Researcher: The target is thiol methyltransferase 2 from Tracheophyta.

Target sequence: MNLCFLAAAWEKCWAERLTPWDLGGVTPLIQHLVSQDQLPQGRCLVPGCGSGYDVLALASPSRHVVGLDISETALERAKELASKNTTTQKYVEFKAVDFFSYSEPKPFDLIFDYTFFCALEPSLRPAWAKKMAELLARDGELLTLMYPVGDHEGGPPYAASPKAYEAVLHPCGLHALYLEDNKFSIGARKGREILGRWKKTTPRI

Starting minibinder: MLDEFKKLFEEYKKASPDEKKKIYKEAVKIYRKMKKISEESDDDDYEIQLEHDEISNLLWRVIYMKFKDEKEEEKKKKQ

Folding the sequences together gives this model.
């Protein structure tokens, strides 16, 4: 179904410090893109934000960031991390909600997805794409760091590929302007990550 | 450690509930040991970092299966 059914299980994992999906730091690609001023300004969303490292890295006076996670313990750690950076803290907001139930009157100019898509059973991917399109501003950008790129069966994490994302994003009017290997991958993730940058297009008639 | 973990993963899929608890505890032990080795190793030591990443992803699958089993049990009790 959707990730709200997993809330208690994920909460237990965070409480026990058993989170194999968590990198424990800012995603190197995000560090790079921020340092080069190569990301949209405005409102930004990070679904499945975990400990909040990327939320804080993305945040600035010109980019206000909302981090979503279903685990309240993850967000307590994210808020604690934020409290250590009082300059950045005022540009971040954390919400303990199910992404698939989340609604927001103001759309986002940037959405960053990393290790969230691959956590979803493939049957949920169409709903993920619909929600992304719903939350994204007309001129907004969806930034996907696809991982783990491959063709293995089963998951989580489920195998990622540009084809898998296109299959659900194209019907929602989102098309990639860029599909590039992530040259800022570290460790074992080298060669297994693809960066996609997606924009809304005018419906064809 | 990856080969040992893969064996536990395959056993877990076939195991009884009591056996699953035992296998899960062993899997967590291997994961924590591999995580420590990864943290103490160079990021560029590809073999060690790959072993840690693959064990982490397999543990992720074990956690997911464990949660689904627990949810199915809760569903039965409410019916």
């Amino acid at each position: 179904m959707n990730l709200c059914f997993l809330a208690a299980a994920w909460e237990k994992c965070w409480a026990e410090r058993l989170t194999p999906w968590d990198l424990g730091g800012v995603t190197p690609l995000i560090q790079h893109l921020v340092s080069q001023d190569q990301l949209p300004q405005g409102r930004c969303l990070v679904p499945g934000c975990g400990s909040g490292y990327d939320v804080l890295a993305l945040a600035s006076p010109s980019r206000h960031v909302v981090g979503l996670d279903i685990s309240e313990t993850a967000l307590e750690r994210a808020k604690e991390l934020a409290s250590k950076n009082t300059t950045t803290q005022k540009y971040v907001e954390f919400k303990a909600v199910d992404f698939f139930s989340y609604s927001e009157p103001k759309p986002f100019d940037l959405i960053f997805d990393y290790t969230f898509f691959c956590a979803l059973e493939p049957s949920l991917r169409p709903a993920w794409a619909k929600k992304m399109a719903e939350l994204l501003a007309r001129d907004g950008e969806l930034l996907t760091l696809m991982y783990p790129v491959g063709d293995h069966e089963g998951g989580p994490p489920y195998a990622a590929s540009p084809k898998a994302y296109e299959a659900v994003l194209h019907p929602c009017g989102l098309h990639a302007l860029y599909l590039e290997d992530n040259k800022f991958s570290i460790g074992a993730r080298k060669g297994r990550e693809i960066l996609g940058r997606w924009k809304k297009t005018t419906p064809r008639i | 450690m990856l080969d040992e973990f893969k064996k536990l993963f395959e056993e877990y899929k076939k195991a009884s509930p009591d056996e699953k608890k035992k296998i899960y505890k062993e899997a967590v032990k291997i994961y924590r040991k591999m995580k420590k080795i990864s943290e103490e190793s160079d990021d560029d030591d590809y073999e060690i970092q790959l072993e840690h990443d693959e064990i982490s992803n397999l543990l992720w699958r074990v956690i997911y299966m464990k949660f689904k089993d627990e949810k199915e049990e809760e569903k039965k009790k409410k019916q």

Modeller: All structures and effects on binding here are computational predictions, not measurements.

Researcher: Do p.Asp53Leu, p.Leu59Pro and p.Ile63Leu together weaken the binder?

Modeller: Yes, predicted binding is far weaker. Originally, binder Asp53 hydrogen-bonds to target Tyr147 and forms salt bridges with Arg189 and Arg192, while binder Leu59 and Ile63 cover target Leu18 and Pro20. The mutant cannot be placed reliably. Proline may disrupt the binder's third helix, where all these mutations sit.

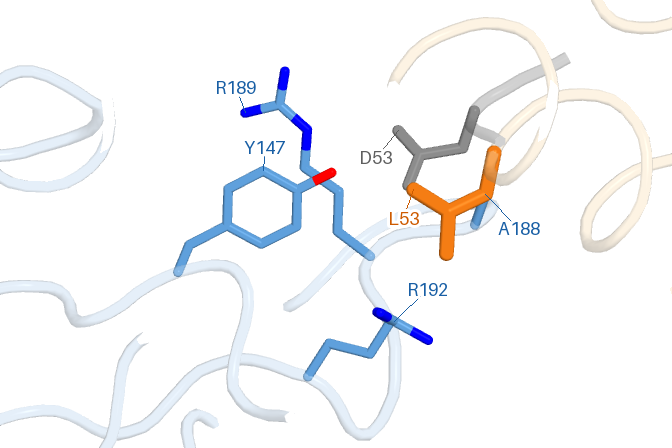
Binder p.Asp53Leu, with the old side chain gray, the new one orange, and target Tyr147, Ala188, Arg189 and Arg192 blue. Throughout, dashed lines are the polar contacts of just the one model drawn; only those that persist from model to model count as bonds in the text.

Researcher: Are p.Trp60Tyr and p.Ile63Trp bad news for binding?

Modeller: Yes, the prediction worsens. At binder position 60, the smaller tyrosine keeps target Trp21 and Pro156 and gains Cys13, but loses Ala119 and Pro157. Binder Trp63 adds a hydrogen bond to target Glu16, yet the binder's second helix loses contact with target Leu18 and Pro20, perhaps through crowding.

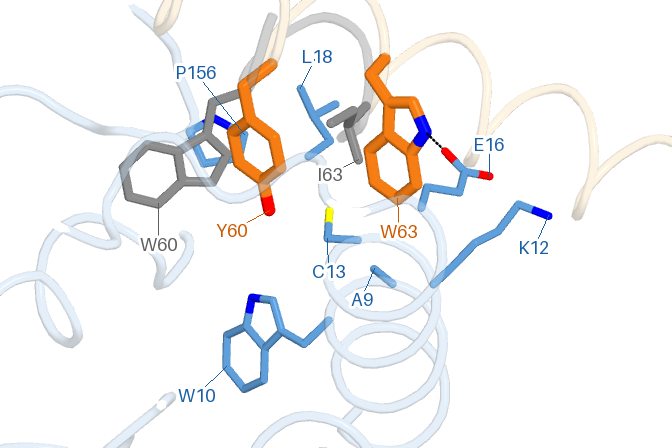
Binder p.Trp60Tyr and p.Ile63Trp, with target Cys13, Glu16, Leu18 and Pro156.

Researcher: Is the mutant with p.Tyr46Met and p.Ile63Tyr worse than the working design?

Modeller: Yes, it is modelled as worse. Binder residue 46 shifts from target Ala188 to Gly187. Binder Tyr63 keeps isoleucine's contacts and hydrogen-bonds to the target's Leu18 backbone, but binder Lys68 loses its salt bridge to target Glu121. A large ring at 63 may fit poorly.

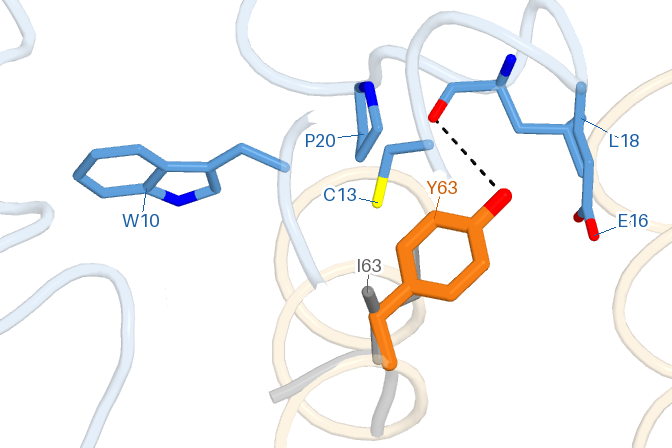
Binder p.Ile63Tyr, with target Cys13, Leu18 and Pro20.

Researcher: Do p.Asp53Glu and p.Lys71Trp weaken binding?

Modeller: No, predicted binding is about the same, so neither is kept. Binder Glu53 retains target Tyr147 and Arg189 but loses the Arg192 salt bridge. Binder Trp71 reaches beyond target Phe5 to Asn2 and Cys4. Gains and losses may cancel.

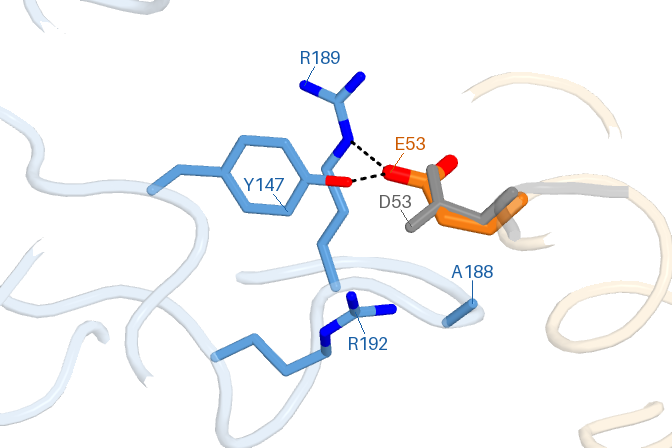
Binder p.Asp53Glu, with target Tyr147, Arg189 and Arg192.

Researcher: Is pairing p.Asp53Glu with p.Asn57Asp bad for binding?

Modeller: Yes, it is expected to hurt. Binder Asp57 takes over the salt bridge to target Arg192 from position 53, but loses asparagine's hydrogen bond to target Tyr147. A neutral amide may suit this spot better than another acid one turn from Glu53.

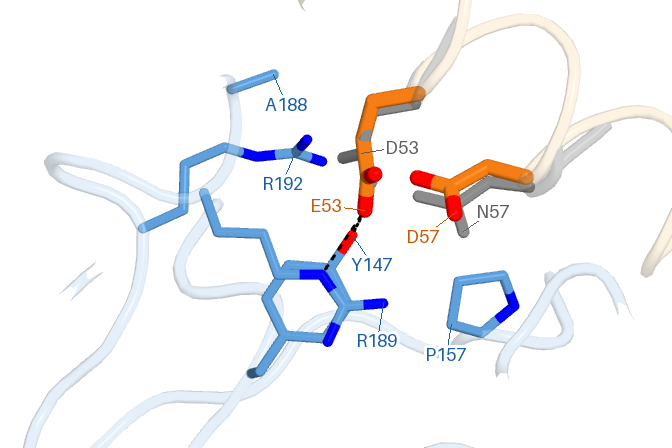
Binder p.Asp53Glu and p.Asn57Asp, with target Tyr147, Pro157 and Arg192.

Researcher: Does the mutant with p.Asp53Glu, p.Ile63Met and p.Phe67Tyr bind worse than the working design?

Modeller: No, their predictions are comparable. Flexible binder Met63 covers target Cys13, Leu18 and Pro20 as isoleucine does. Binder Tyr67 adds a hydrogen bond to the target's Phe5 backbone, while binder Glu53 again misses target Arg192.

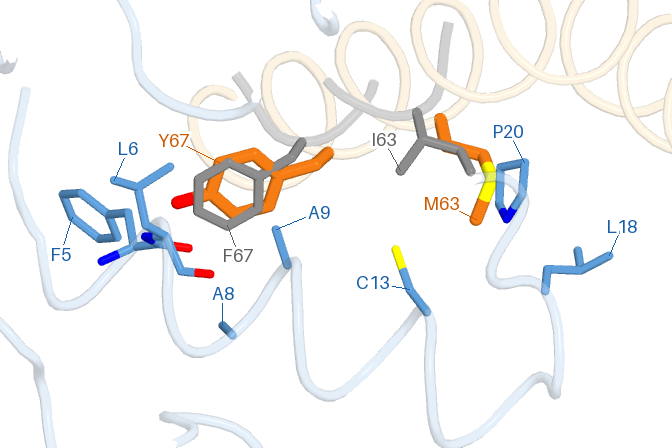
Binder p.Phe67Tyr and p.Ile63Met, with target Phe5, Ala9, Cys13 and Leu18.

Researcher: Do p.Asp53Leu and p.Phe67Tyr make a weaker binder?

Modeller: No, computed binding is essentially unchanged, and the starting sequence remains the working design. Binder Leu53 rests against target Ala188 and Arg189 without aspartate's polar bonds, and binder Tyr67 touches target Phe5 and Ala9. A new hydrogen bond from binder Tyr46 to target Arg192 may compensate.

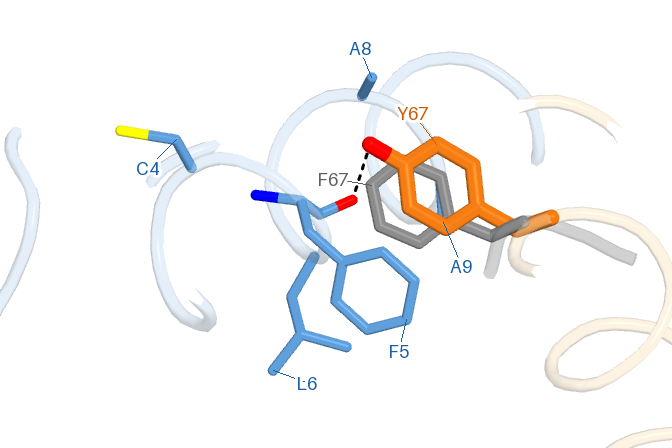
Binder p.Phe67Tyr, with target Phe5, Leu6 and Ala9.

Researcher: Are p.Arg61Glu and p.Phe67Tyr bad news?

Modeller: No, predicted binding is far better, and both enter the working design. Binder Arg61 simply lies against the target's Gly154 to Pro156 loop, whereas Glu61 hydrogen-bonds to its backbone. Binder Tyr67 bonds to the backbone of target Phe5 and Leu6. Earlier mutants with Tyr67 show no gain, which points toward Glu61 without isolating it.

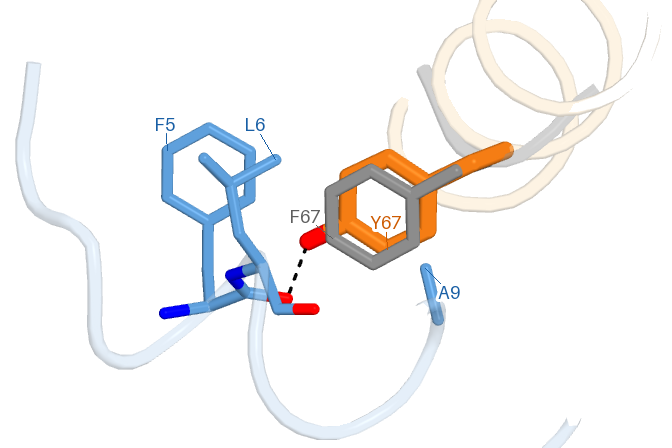
Binder p.Phe67Tyr, with target Phe5, Leu6 and Ala9.

Researcher: Is the mutant with p.Arg32Glu, p.Ser56Glu and p.Tyr67Phe worse than this working design?

Modeller: Yes, far worse in the prediction. In the binder's second helix, residue 32 loses its hydrogen bonds to the backbone of target Glu16 and Arg17. Binder Phe67, lacking the hydroxyl, loses its backbone bonds too. Binder Glu56 puts a charge against nonpolar target Pro20. Any of these could contribute.

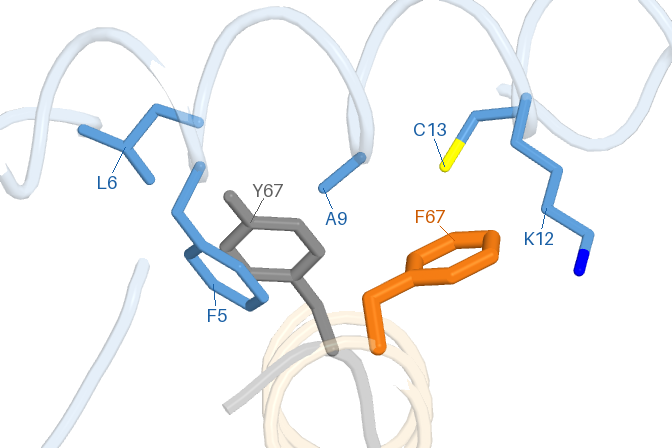
Binder p.Tyr67Phe, with target Phe5, Leu6, Ala9 and Lys12.

Researcher: Do p.Ile63Leu, p.Lys68Arg and p.Lys71Trp weaken binding?

Modeller: No, modelled binding is stronger, and all are carried forward. Binder Leu63 keeps isoleucine's partners. Binder Arg68 lies against target Phe5, where lysine only grazes Glu121, and binder Trp71 spreads from target Phe5 onto Cys4 and Ala8. Broader coverage of this target helix may explain the gain, although binder Tyr67 shifts from target Phe5 toward Cys13.

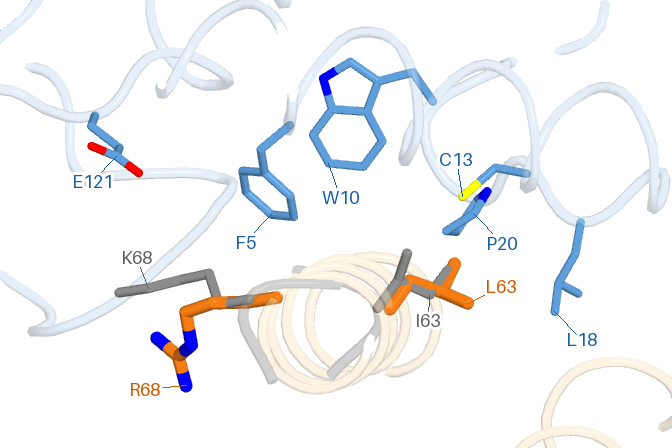
Binder p.Ile63Leu and p.Lys68Arg, with target Phe5, Cys13, Leu18 and Glu121.

Researcher: Are p.Glu61Gln and p.Trp71Glu bad for binding?

Modeller: Yes, computed binding falls. Binder Gln61 touches target Gly155 but loses the loop hydrogen bonds, despite being similar in size to glutamate. Binder Glu71 keeps only target Phe5, and its charge probably suits that nonpolar patch poorly.

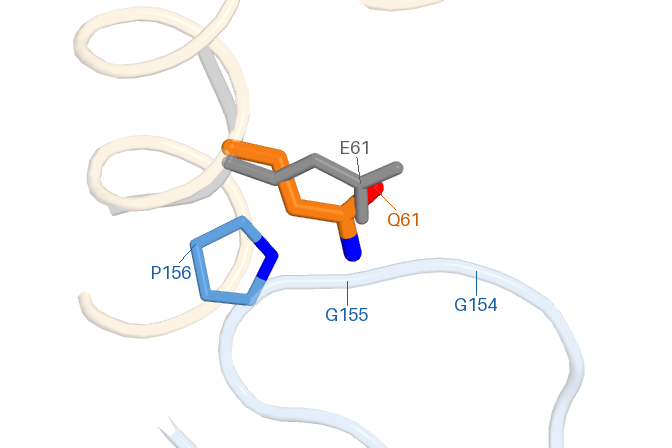
Binder p.Glu61Gln, with target Gly154, Gly155 and Pro156.

Researcher: Is the mutant with p.Glu61Arg, p.Tyr67Phe and p.Arg68Lys worse than the working design?

Modeller: Yes, it is predicted to be worse. Binder Arg61 gives up the loop hydrogen bonds, and Phe67 loses the bond that Tyr67 now makes to target Glu16. Binder Lys68 still touches target Phe5, so the missing polar contacts seem the likelier cause.

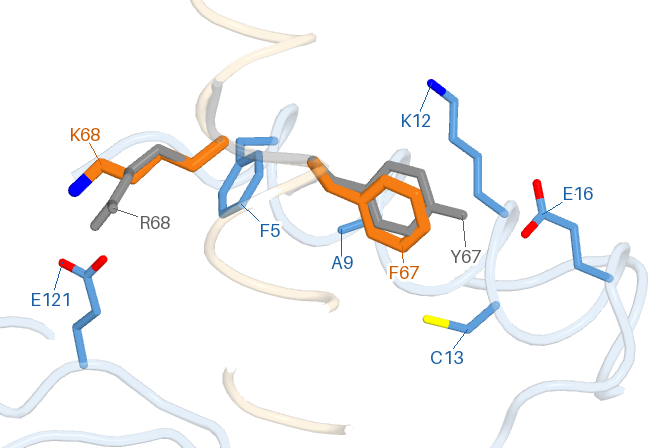
Binder p.Tyr67Phe and p.Arg68Lys, with target Phe5, Lys12 and Glu16.

Researcher: Do p.Glu10Asp, p.Trp60Arg and p.Leu63Ile make a weaker binder?

Modeller: Yes, weaker binding is expected. Binder residue 10, in the first helix, has no stable target contact either way, and Ile63 keeps leucine's partners. Binder Arg60 loses target Trp10, Cys118 and Ala119, suggesting that a slender, charged side chain cannot fill this hydrophobic pocket as tryptophan does.

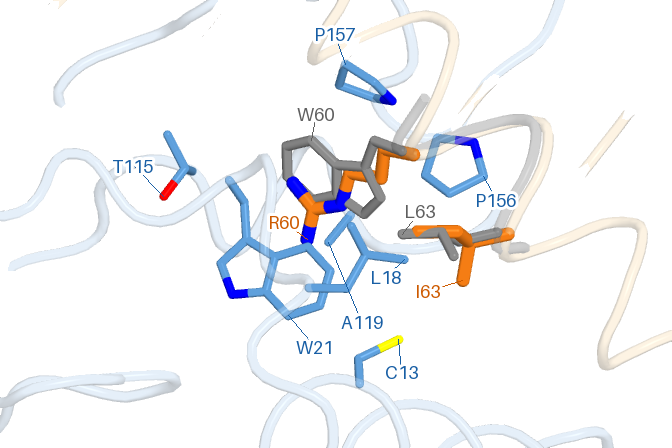
Binder p.Trp60Arg and p.Leu63Ile, with target Leu18, Trp21, Ala119 and Pro156.

Researcher: Are p.Asn57Phe, p.Leu59Glu and p.Arg68Tyr bad news?

Modeller: Yes, the prediction is far worse, and the complex is too uncertain to assign new contacts. Binder Phe57 cannot reproduce asparagine's hydrogen bond to target Tyr147, and binder Glu59 would bring charge to target Leu18 and Pro20. How binder Tyr68 would meet target Phe5 is unknown.

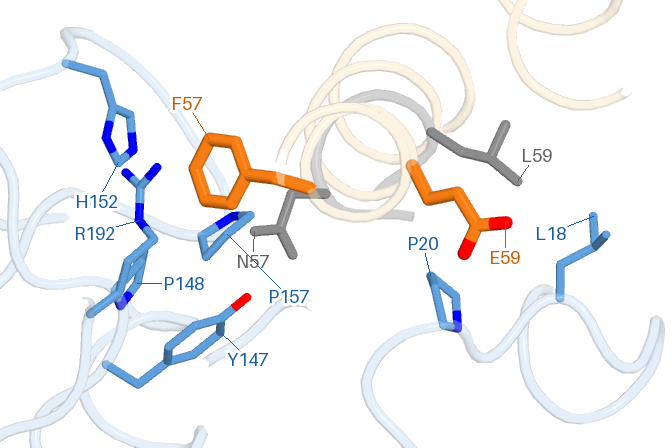
Binder p.Asn57Phe and p.Leu59Glu, with target Leu18, Pro20, Tyr147 and Pro157.

Researcher: Does the mutant with p.Arg32Met, p.Gln49Ile and p.Glu61Lys bind worse than the working design?

Modeller: Yes, it is modelled as far worse. Binder positions 32 and 49 only brush the target before and after. Binder Lys61 reverses the charge and loses the hydrogen bonds to target Gly155 and Pro156, making it the likeliest cause.

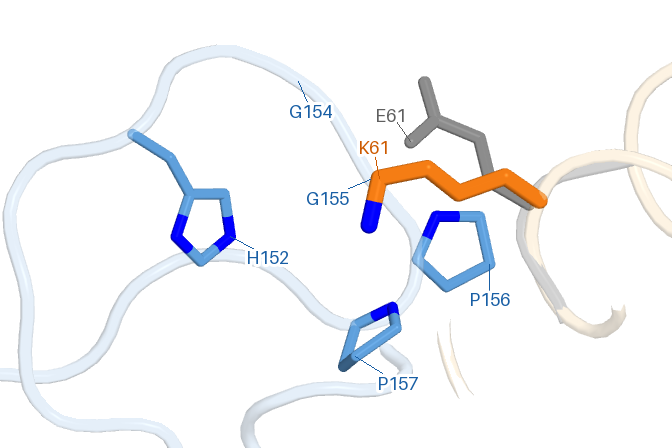
Binder p.Glu61Lys, with target Gly154, Gly155 and Pro156.

Researcher: Which design is best overall?

Modeller: The one with p.Arg61Glu, p.Ile63Leu, p.Phe67Tyr, p.Lys68Arg and p.Lys71Trp. Its interface is confidently modelled, and its predicted binding is far better than the starting design's.

Final sequence: MLDEFKKLFEEYKKASPDEKKKIYKEAVKIYRKMKKISEESDDDDYEIQLEHDEISNLLWEVLYMKYRDEWEEEKKKKQ

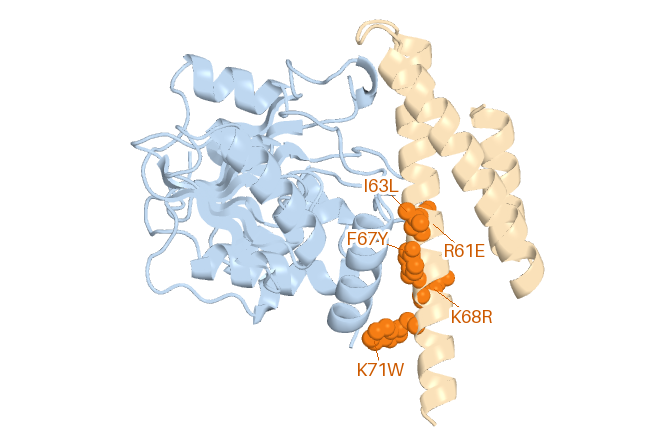
The final complex, with the target pale blue, the binder pale orange and side chains that differ from the start as orange spheres.

Researcher: What does this target want from a binder?

Modeller: The predictions favor a binder whose third helix offers a hydrophobic face edged by polar contacts, though individual roles are inferred from combined mutations. Binder Trp60 fills the pocket around target Trp21, aliphatic binder Leu59 and Leu63 cover target Leu18 and Pro20, and binder Tyr64, Arg68 and Trp71 surround target Phe5.

For hydrogen bonds, they favor binder Glu61 at the target's glycine-rich loop, binder Asn57 at target Tyr147, and binder Tyr67 near target Glu16. Binder Asp53 pairs with target arginines but appears replaceable. In the binder, they argue against proline or charge at 59, tyrosine or arginine at 60, bulky rings at 63, acids at 56, 57 or 71, and giving up the acid at 61.